Substitutions in an antibody Fv modelled against a Flavobacteriaceae HTH psq-type domain

Target, from an HTH psq-type domain-containing protein: MNTGKKSYQKVTLETKLFVVDQILNGQVSTNFASKKYDVPRTTISYWIRKYSTLVQQNTGMSKNDEIKV

Starting Fv: VH: QVQLVQSGAEVKKPGASVKVSCKASGYTFTSYDYHWVRQAPGQGLEWMGTIDPKINIKNYAQKFQGRVSMTRDTSTSTVYMELSSLRYEDTAVYYCARTADVDDDDDNVEVDDALEYWGQGTLVTVSS VL: QSVLTQPASVSGSPGQSITISCTGTSSDIGDDDVVSWYQQHPGKAPKLMIYEVSKRASGVSSRFSGSKSGNTASLTISGLQAEDEADYYCFSWILNLGYVFGGGTKLTVL

A model of the two together, with the target as the first chain:
């Protein structure tokens, strides 16, 4: 079986925000995101708790706006 | 050993502000999230907000939005909570709390955000 | 009023078991394993008892157990002892509100 996806690669902040946005908009479930990004479901839930407010604050902004850390 | 040591009790008048500090020791300060929780006399616990000191992201309970500011100083391993426009009902014990042990690499580790370690509490009394 | 509903009080006799409930709305607890329980004795800071619904914190007696069904999390204390008399709070995350404590439950051991 090909396991070319690296389960321990660091996920960028931009990807975390994208995933949270997709979940909040009902596009994907936490379980699906967990499998797609090879991280525990609880980690996905943590991203939602940590970044939901930030993501929601940016939904009225340009799609090209970046969130600085 | 993990310790969270808070600043001392404060007495304030209505309309003033208070800033409570919480100094962490015994571990890597930026590896964890910090929450502020208050408890009015005879009442239950009330979550006020959280801060991630590594990336300086904060989330405040809606009730306190506009009156609360959570900050940190990484050089002193300290988080702060400032509450402005104080009212009599803000009289409470204010706690800081740290999340349970987690790895800095949050992509590959189950994150437990339960409040494992608590400061001793800071009594803030709002009185004329 | 908290959106996480706990009974105001429960009581039991030494040696019995009791359960404290924590109920959210249909989406508040159901999809997430983020429920923790805290014990608070008078004048003391809260103490973490249960995290991730059912995992015991370090040093917590196996008499304490947690579970979840639908939108209700439960803390069960078996073999009640006098020192279990305290206030108990559930804690969870609610979409669009953030973290929330339940209203608290006073446990009396008779």
């Amino acid at each position: 079986m090909n396991t070319g996806k690296k389960s321990y690669q660091k996920v960028t902040l931009e990807t975390k925000l994208f995933v949270v946005d997709q979940i909040l908009n009902g596009q994907v479930s936490t379980n699906f995101a967990s499998k797609k990004y090879d991280v525990p479901r609880t980690t996905i839930s943590y991203w939602i708790r940590k970044y939901s407010t930030l993501v929601q604050q940016n939904t009225g902004m340009s799609k090209n706006d970046e969130i600085k850390v | 050993q993990v310790q969270l040591v808070q600043s001392g009790a404060e007495v304030k008048k209505p309309g003033a502000s208070v800033k409570v500090s919480c100094k962490a020791s015994g571990y890597t300060f930026t590896s964890y999230d910090y929450h502020w929780v208050r408890q009015a006399p005879g009442q239950g616990l009330e979550w006020m907000g959280t801060i991630d000191p590594k990336i300086n992201i904060k989330n405040y309970a809606q009730k306190f939005q506009g009156r609360v500011s959570m900050t940190r100083d990484t050089s002193t391993s300290t988080v702060y909570m400032e509450l402005s426009s104080l009212r009599y009902e803000d009289t409470a014990v204010y706690y800081c709390a740290r999340t349970a042990d987690v790895d800095d690499d949050d992509d590959n580790v189950e994150v437990d955000d339960a409040l494992e370690y608590w400061g001793q509490g800071t009594l803030v009394t709002v009185s004329s | 009023q908290s959106v996480l509903t706990q009974p105001a009080s429960v009581s039991g006799s030494p040696g019995q078991s009791i359960t404290i409930s924590c109920t959210g709305t249909s989406s508040d607890i159901g999809d997430d394993d983020v429920v923790s329980w805290y014990q608070q004795h008078p004048g003391k800071a809260p103490k973490l008892m249960i995290y991730e619904v059912s995992k015991r914190a370090s040093g917590v007696s196996s008499r304490f157990s947690g579970s979840k069904s639908g939108n209700t999390a439960s803390l069960t204390i078996s073999g009640l002892q006098a020192e279990d008399e305290a206030d108990y709070y559930c804690f969870s995350w609610i979409l669009n509100l953030g973290y929330v404590f339940g209203g608290g439950t006073k446990l009396t051991v008779l």

Heavy- and light-chain residues are marked HC and LC, and unmarked residues belong to the target. Numbering runs sequentially along each chain. All structures and binding effects described here are computed, and none is measured.

The site is largely helical, with basic residues set among aromatic ones. In the starting model, HC Asp33 and HC Asp52 form salt bridges with Lys50, HC Asp113 with Arg49, and HC Asp106 and HC Asp107 with Lys16. HC Val111 lies against Tyr46 and HC Ile57 against Tyr51, while LC Val34, LC Trp93 and LC Tyr99 gather around Arg49.

Round 1. Changing HC valine 102 to threonine and HC aspartate 103 to asparagine is predicted to improve binding. Neither original CDR-H3 residue has a steady contact. In a shifted pose, HC Thr102 hydrogen-bonds to Asn2, as its new hydroxyl would allow, and the backbone of HC Asn103 bonds to Lys50. HC Asp105 also gains contacts with Tyr46, Trp47 and Tyr51. Reseating of the loop may explain the gain, and both substitutions are carried forward.

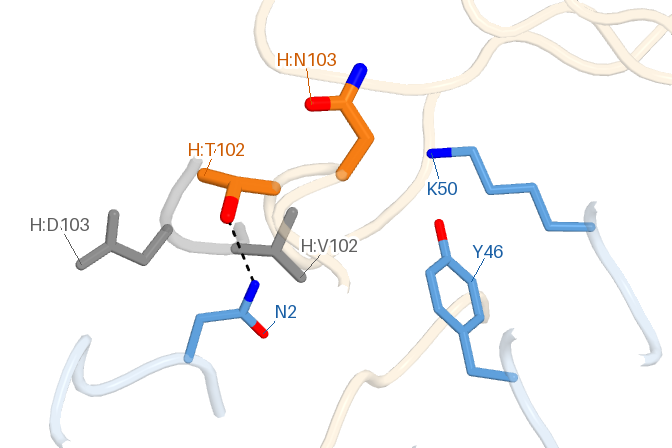
HC valine 102 to threonine and HC aspartate 103 to asparagine near Asn2, Tyr46 and Lys50, with the old binder laid onto the new pose (old side chains gray, new ones orange, target residues blue). Throughout, dashed lines are the polar contacts of just the one model drawn; the text follows the consensus of the predictions, so the two can differ.

Round 2. With HC aspartate 101 changed to proline and HC glutamate 110 to aspartate, the modelled interface deteriorates. The original residues only graze the target's N-terminus and, for HC Glu110, Thr42. The variant has no reliable placement, so its contacts cannot be compared. Proline restricts the backbone and may distort CDR-H3, but the shorter acid could also contribute. Neither is kept.

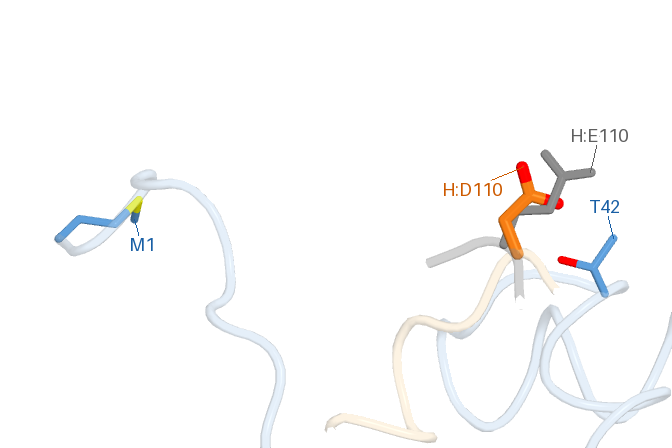
HC glutamate 110 to aspartate, with Met1 and Thr42.

Round 3. Substituting LC serine 27 to glycine and LC tyrosine 99 to proline is predicted to impair binding. LC Ser27 in CDR-L1 makes no lasting contact, whereas LC Tyr99 in CDR-L3 rests against Arg49. The variant cannot be positioned with confidence. Losing an aromatic face beside the arginine is a plausible cause, although both changes also alter backbone flexibility. The pair is dropped.

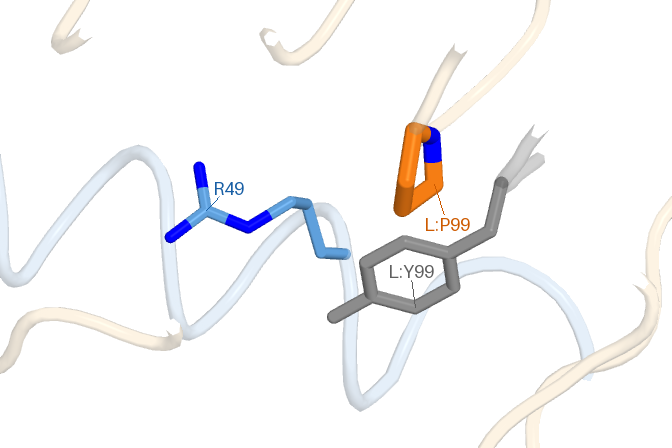
LC tyrosine 99 to proline, with Arg49.

Round 4. HC aspartate 105 to isoleucine, with HC asparagine 108 to glutamate, leaves predicted binding about the same. HC Asp105 pairs with Lys16 and engages Tyr46, Trp47 and Tyr51, while the isoleucine merely brushes Asn2. HC position 108 exchanges Lys5, Lys6 and Pro40 for Tyr8. The pose moves, and gains elsewhere, including a salt bridge from HC Asp33 to Lys50, may offset the losses. The round 1 design remains the best so far.

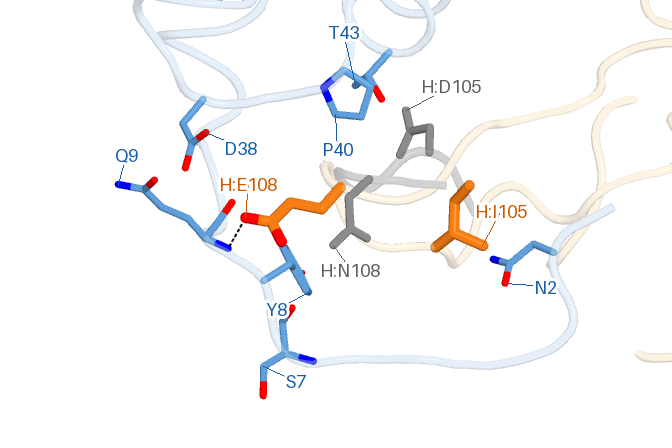
HC aspartate 105 to isoleucine and HC asparagine 108 to glutamate, with Asn2, Tyr8 and Pro40.

Round 5. The modelled interface is essentially unchanged by HC aspartate 104 to glutamate. The aspartate only skims Asn2, and the longer acid finds no steady partner. Elsewhere, hydrogen bonds to Lys50 and Trp47 give way to one with Thr42 and a salt bridge with Lys50. The substitution is not retained.

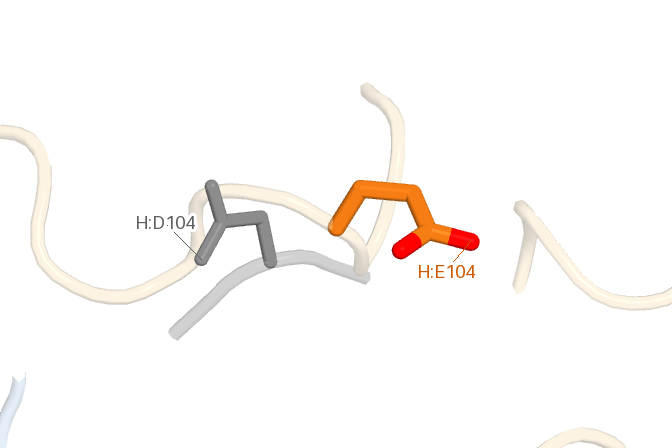
HC aspartate 104 to glutamate, with the old binder laid onto the new pose and no target residue near enough to draw.

Round 6. Changing HC aspartate 107 to glutamate and HC aspartate 113 to valine has little effect on predicted binding. HC position 107 moves from Lys6 to Tyr8. HC Val113 still touches Arg49 but cannot form the aspartate's salt bridge. That charge pair thus appears dispensable here, perhaps offset by new packing, including HC Asp106 against Lys10. Neither change is adopted.

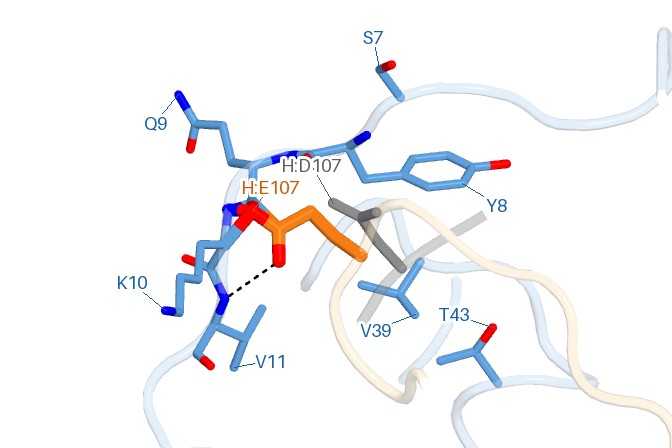
HC aspartate 107 to glutamate, with Tyr8, Lys10 and Val11.

Round 7. HC asparagine 103 to glutamate, together with LC isoleucine 94 to valine, is predicted to impair binding. HC Asn103 bonds to Lys50 through its backbone, LC Ile94 has no steady contact, and the variant yields no dependable pose. Together with round 1, this suggests that HC position 103, in an already acidic loop, prefers a neutral residue, though neither round isolates it. Both changes are discarded.

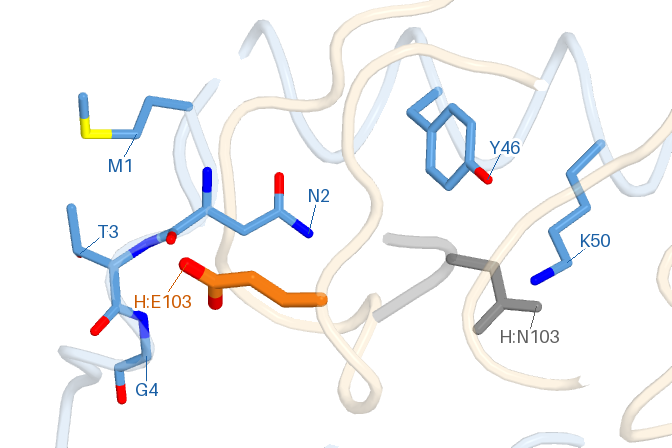
HC asparagine 103 to glutamate, superposed on the earlier pose, with Asn2, Tyr46 and Lys50.

Round 8. The modelled interface improves with HC aspartate 107 to proline and HC asparagine 108 to glutamine. The aspartate lies against Lys6, whereas the proline ring nestles against Tyr8, Val11 and Val39, a surface suited to a nonpolar side chain. HC Gln108 also rests on Tyr8, giving up the asparagine's contacts with Lys5, Lys6 and Pro40. The new packing may account for the gain, and this becomes the best design so far.

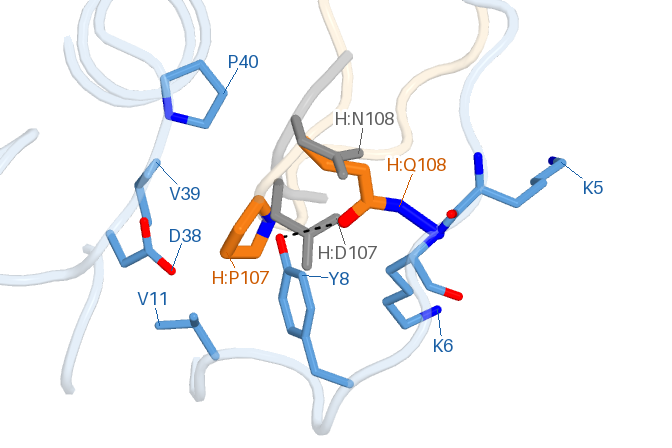
HC aspartate 107 to proline and HC asparagine 108 to glutamine, with Lys6, Tyr8, Val11 and Val39.

Round 9. Predicted binding holds level on changing HC proline 107 to asparagine and HC valine 111 to methionine. The asparagine replaces the proline's packing with a hydrogen bond to the Ser7 backbone, and methionine lies on Tyr46 as valine does. HC Asp105 loses a salt bridge with Lys50. Proline therefore seems not to be essential, but the round 8 design stands.

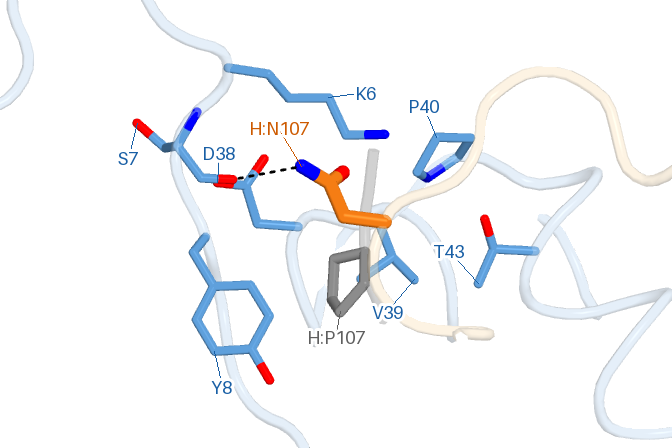
HC proline 107 to asparagine, with Ser7, Tyr8 and Val39.

Round 10. HC aspartate 101 to glutamate and LC valine 34 to isoleucine make no appreciable difference to the modelled interface. The glutamate loses the aspartate's contacts with Met1 and Asn2, suggesting that these count for little. In CDR-L1, isoleucine meets Arg49 just as valine does. Neither is carried forward.

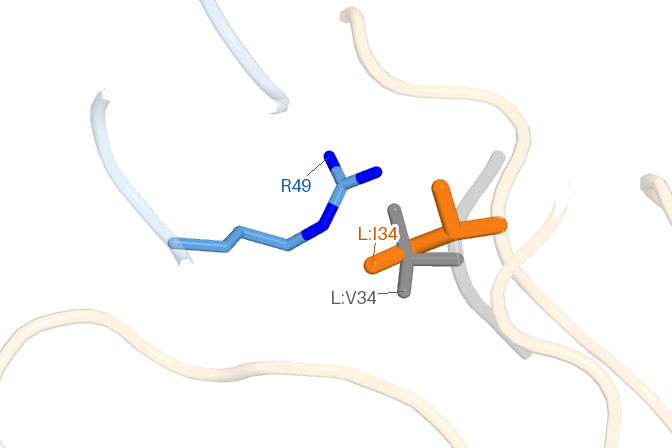
LC valine 34 to isoleucine, with Arg49.

Round 11. HC isoleucine 55 to glutamate is predicted to improve binding. The isoleucine in CDR-H2 simply leans on Tyr51, whereas glutamate hydrogen-bonds to it and forms a salt bridge with Lys50. The pose shifts, bringing HC Ile57 onto Lys50, HC Glu110 onto Pro40 and HC Val111 to Thr42, at the cost of contacts from HC Asn59 and HC Asp105. Made alone, this substitution accounts for the gain, probably because a carboxylate complements both a lysine charge and a tyrosine hydroxyl. It is retained.

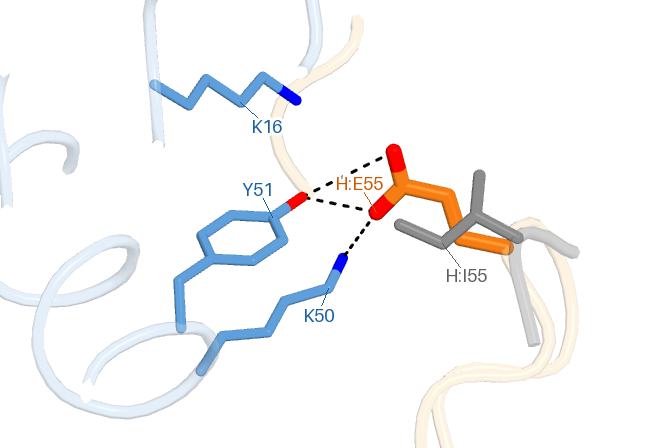
HC isoleucine 55 to glutamate, with Lys16, Lys50 and Tyr51.

Round 12. When HC asparagine 59 is changed to glutamine and LC asparagine 96 to histidine, the modelled interface deteriorates. The longer HC amide bonds to the backbone of Arg49 instead of Lys50, and LC His96 turns a marginal contact with Gln56 into a hydrogen bond. However, the pose moves, separating HC Glu55 and HC Ile57 from Lys50 and HC Glu110 from Pro40. These losses may outweigh the new bonds, and both asparagines stay.

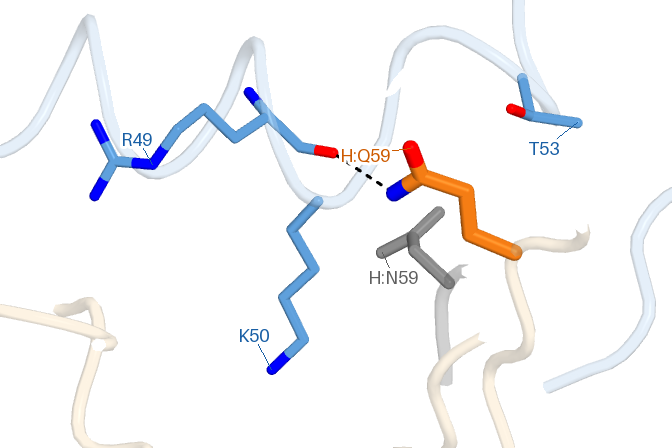
HC asparagine 59 to glutamine, with Arg49, Lys50 and Thr53.

Round 13. An improvement in binding is predicted for HC lysine 58 to isoleucine with LC isoleucine 94 to tyrosine. Neither position, in CDR-H2 and CDR-L3 respectively, steadily touches the target before or after, and LC Asp33 loses a salt bridge with Arg41. The contacts do not explain the result. Both substitutions enter the best design so far.

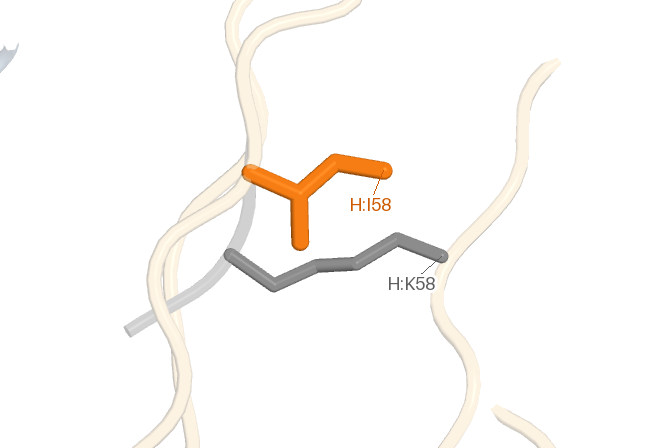
HC lysine 58 to isoleucine, with no target residue within drawing range.

Round 14. Combining HC aspartate 33 to tyrosine, LC glutamate 52 to tryptophan and LC tyrosine 99 to tryptophan is predicted to impair binding severely. HC Tyr33 in CDR-H1 keeps the contacts with Tyr46 and reaches Lys50. LC Trp52 loses the glutamate's faint contact with Thr42, and LC Trp99 stays against Arg49 without the tyrosine's hydrogen bond. In the altered pose HC Asn59 gains hydrogen bonds, but HC Asp52 no longer packs against Lys50 and HC Glu55 loses its bond to Tyr51. The added bulk may displace CDR-H2, though no single change can be blamed. None is kept.

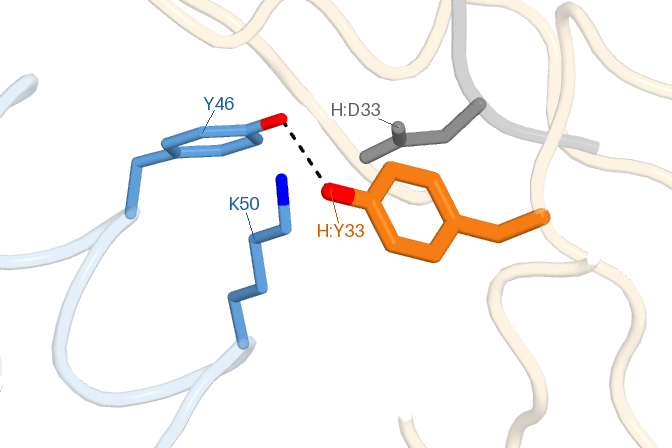
HC aspartate 33 to tyrosine, with Tyr46 and Lys50.

Round 15. With HC aspartate 33 to methionine, HC aspartate 52 to glutamate and HC aspartate 112 to asparagine, the modelled interface improves. HC Met33 lies on Tyr46 without the former hydrogen bond, HC Glu52 preserves the packing and salt bridge with Lys50, and HC position 112 remains out of steady contact. HC Glu55 adds a salt bridge with Lys16 and packs against Tyr51, while LC Tyr99 loses its hydrogen bond to Arg49. Flexible methionine may fit beside Tyr46 more readily than a rigid ring, but its share is not isolated. All three are retained.

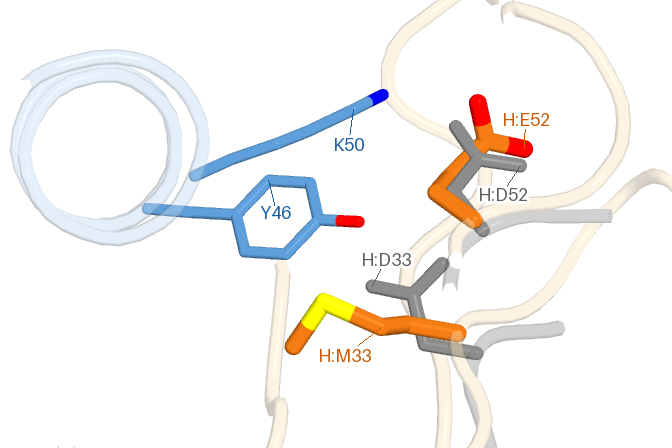
HC aspartate 33 to methionine and HC aspartate 52 to glutamate, with Tyr46 and Lys50.

The best design overall combines the substitutions of rounds 1, 8, 11, 13 and 15. Its interface is modelled with confidence, and it is predicted to bind far better than the starting Fv.

Final Fv: VH: QVQLVQSGAEVKKPGASVKVSCKASGYTFTSYMYHWVRQAPGQGLEWMGTIEPKENIINYAQKFQGRVSMTRDTSTSTVYMELSSLRYEDTAVYYCARTADTNDDDPQVEVNDALEYWGQGTLVTVSS VL: QSVLTQPASVSGSPGQSITISCTGTSSDIGDDDVVSWYQQHPGKAPKLMIYEVSKRASGVSSRFSGSKSGNTASLTISGLQAEDEADYYCFSWYLNLGYVFGGGTKLTVL

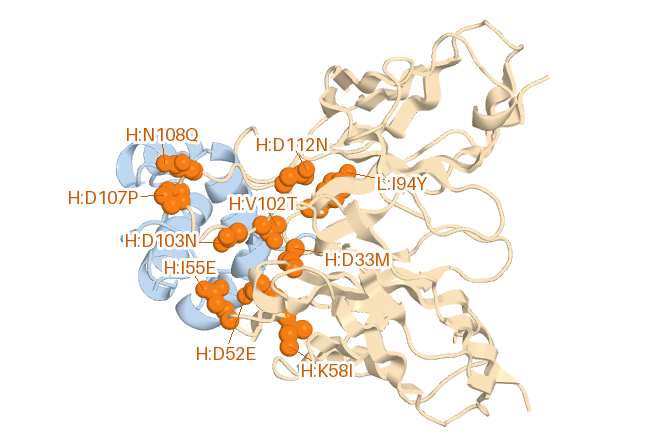
The final complex, with the target pale blue, the binder pale orange and side chains differing from the start as orange spheres.

For this target, the predictions favor acids facing Lys50 and Lys16, most clearly glutamate at HC 55, which also bonds to Tyr51, supported by an acid at HC 52. In the final model, HC Asp104, HC Asp105, HC Asp113 and LC Asp31 also pair with Lys16, Lys10, Arg49 and Arg41, respectively, although the acids at HC 105 and 113 appear replaceable. Tyr46 suits modest or flexible side chains such as HC Met33, HC Thr102 and HC Val111, and Tyr8 accommodates HC Pro107. Arg49 is best left enclosed by LC Trp93, LC Tyr99 and a branched aliphatic residue at LC 34. On the evidence of combined substitutions only, the predictions disfavor proline at HC 101, an acid at HC 103, replacement of LC Tyr99, larger residues at HC 59 and LC 96, and the joint addition of bulky rings at HC 33 and LC 52.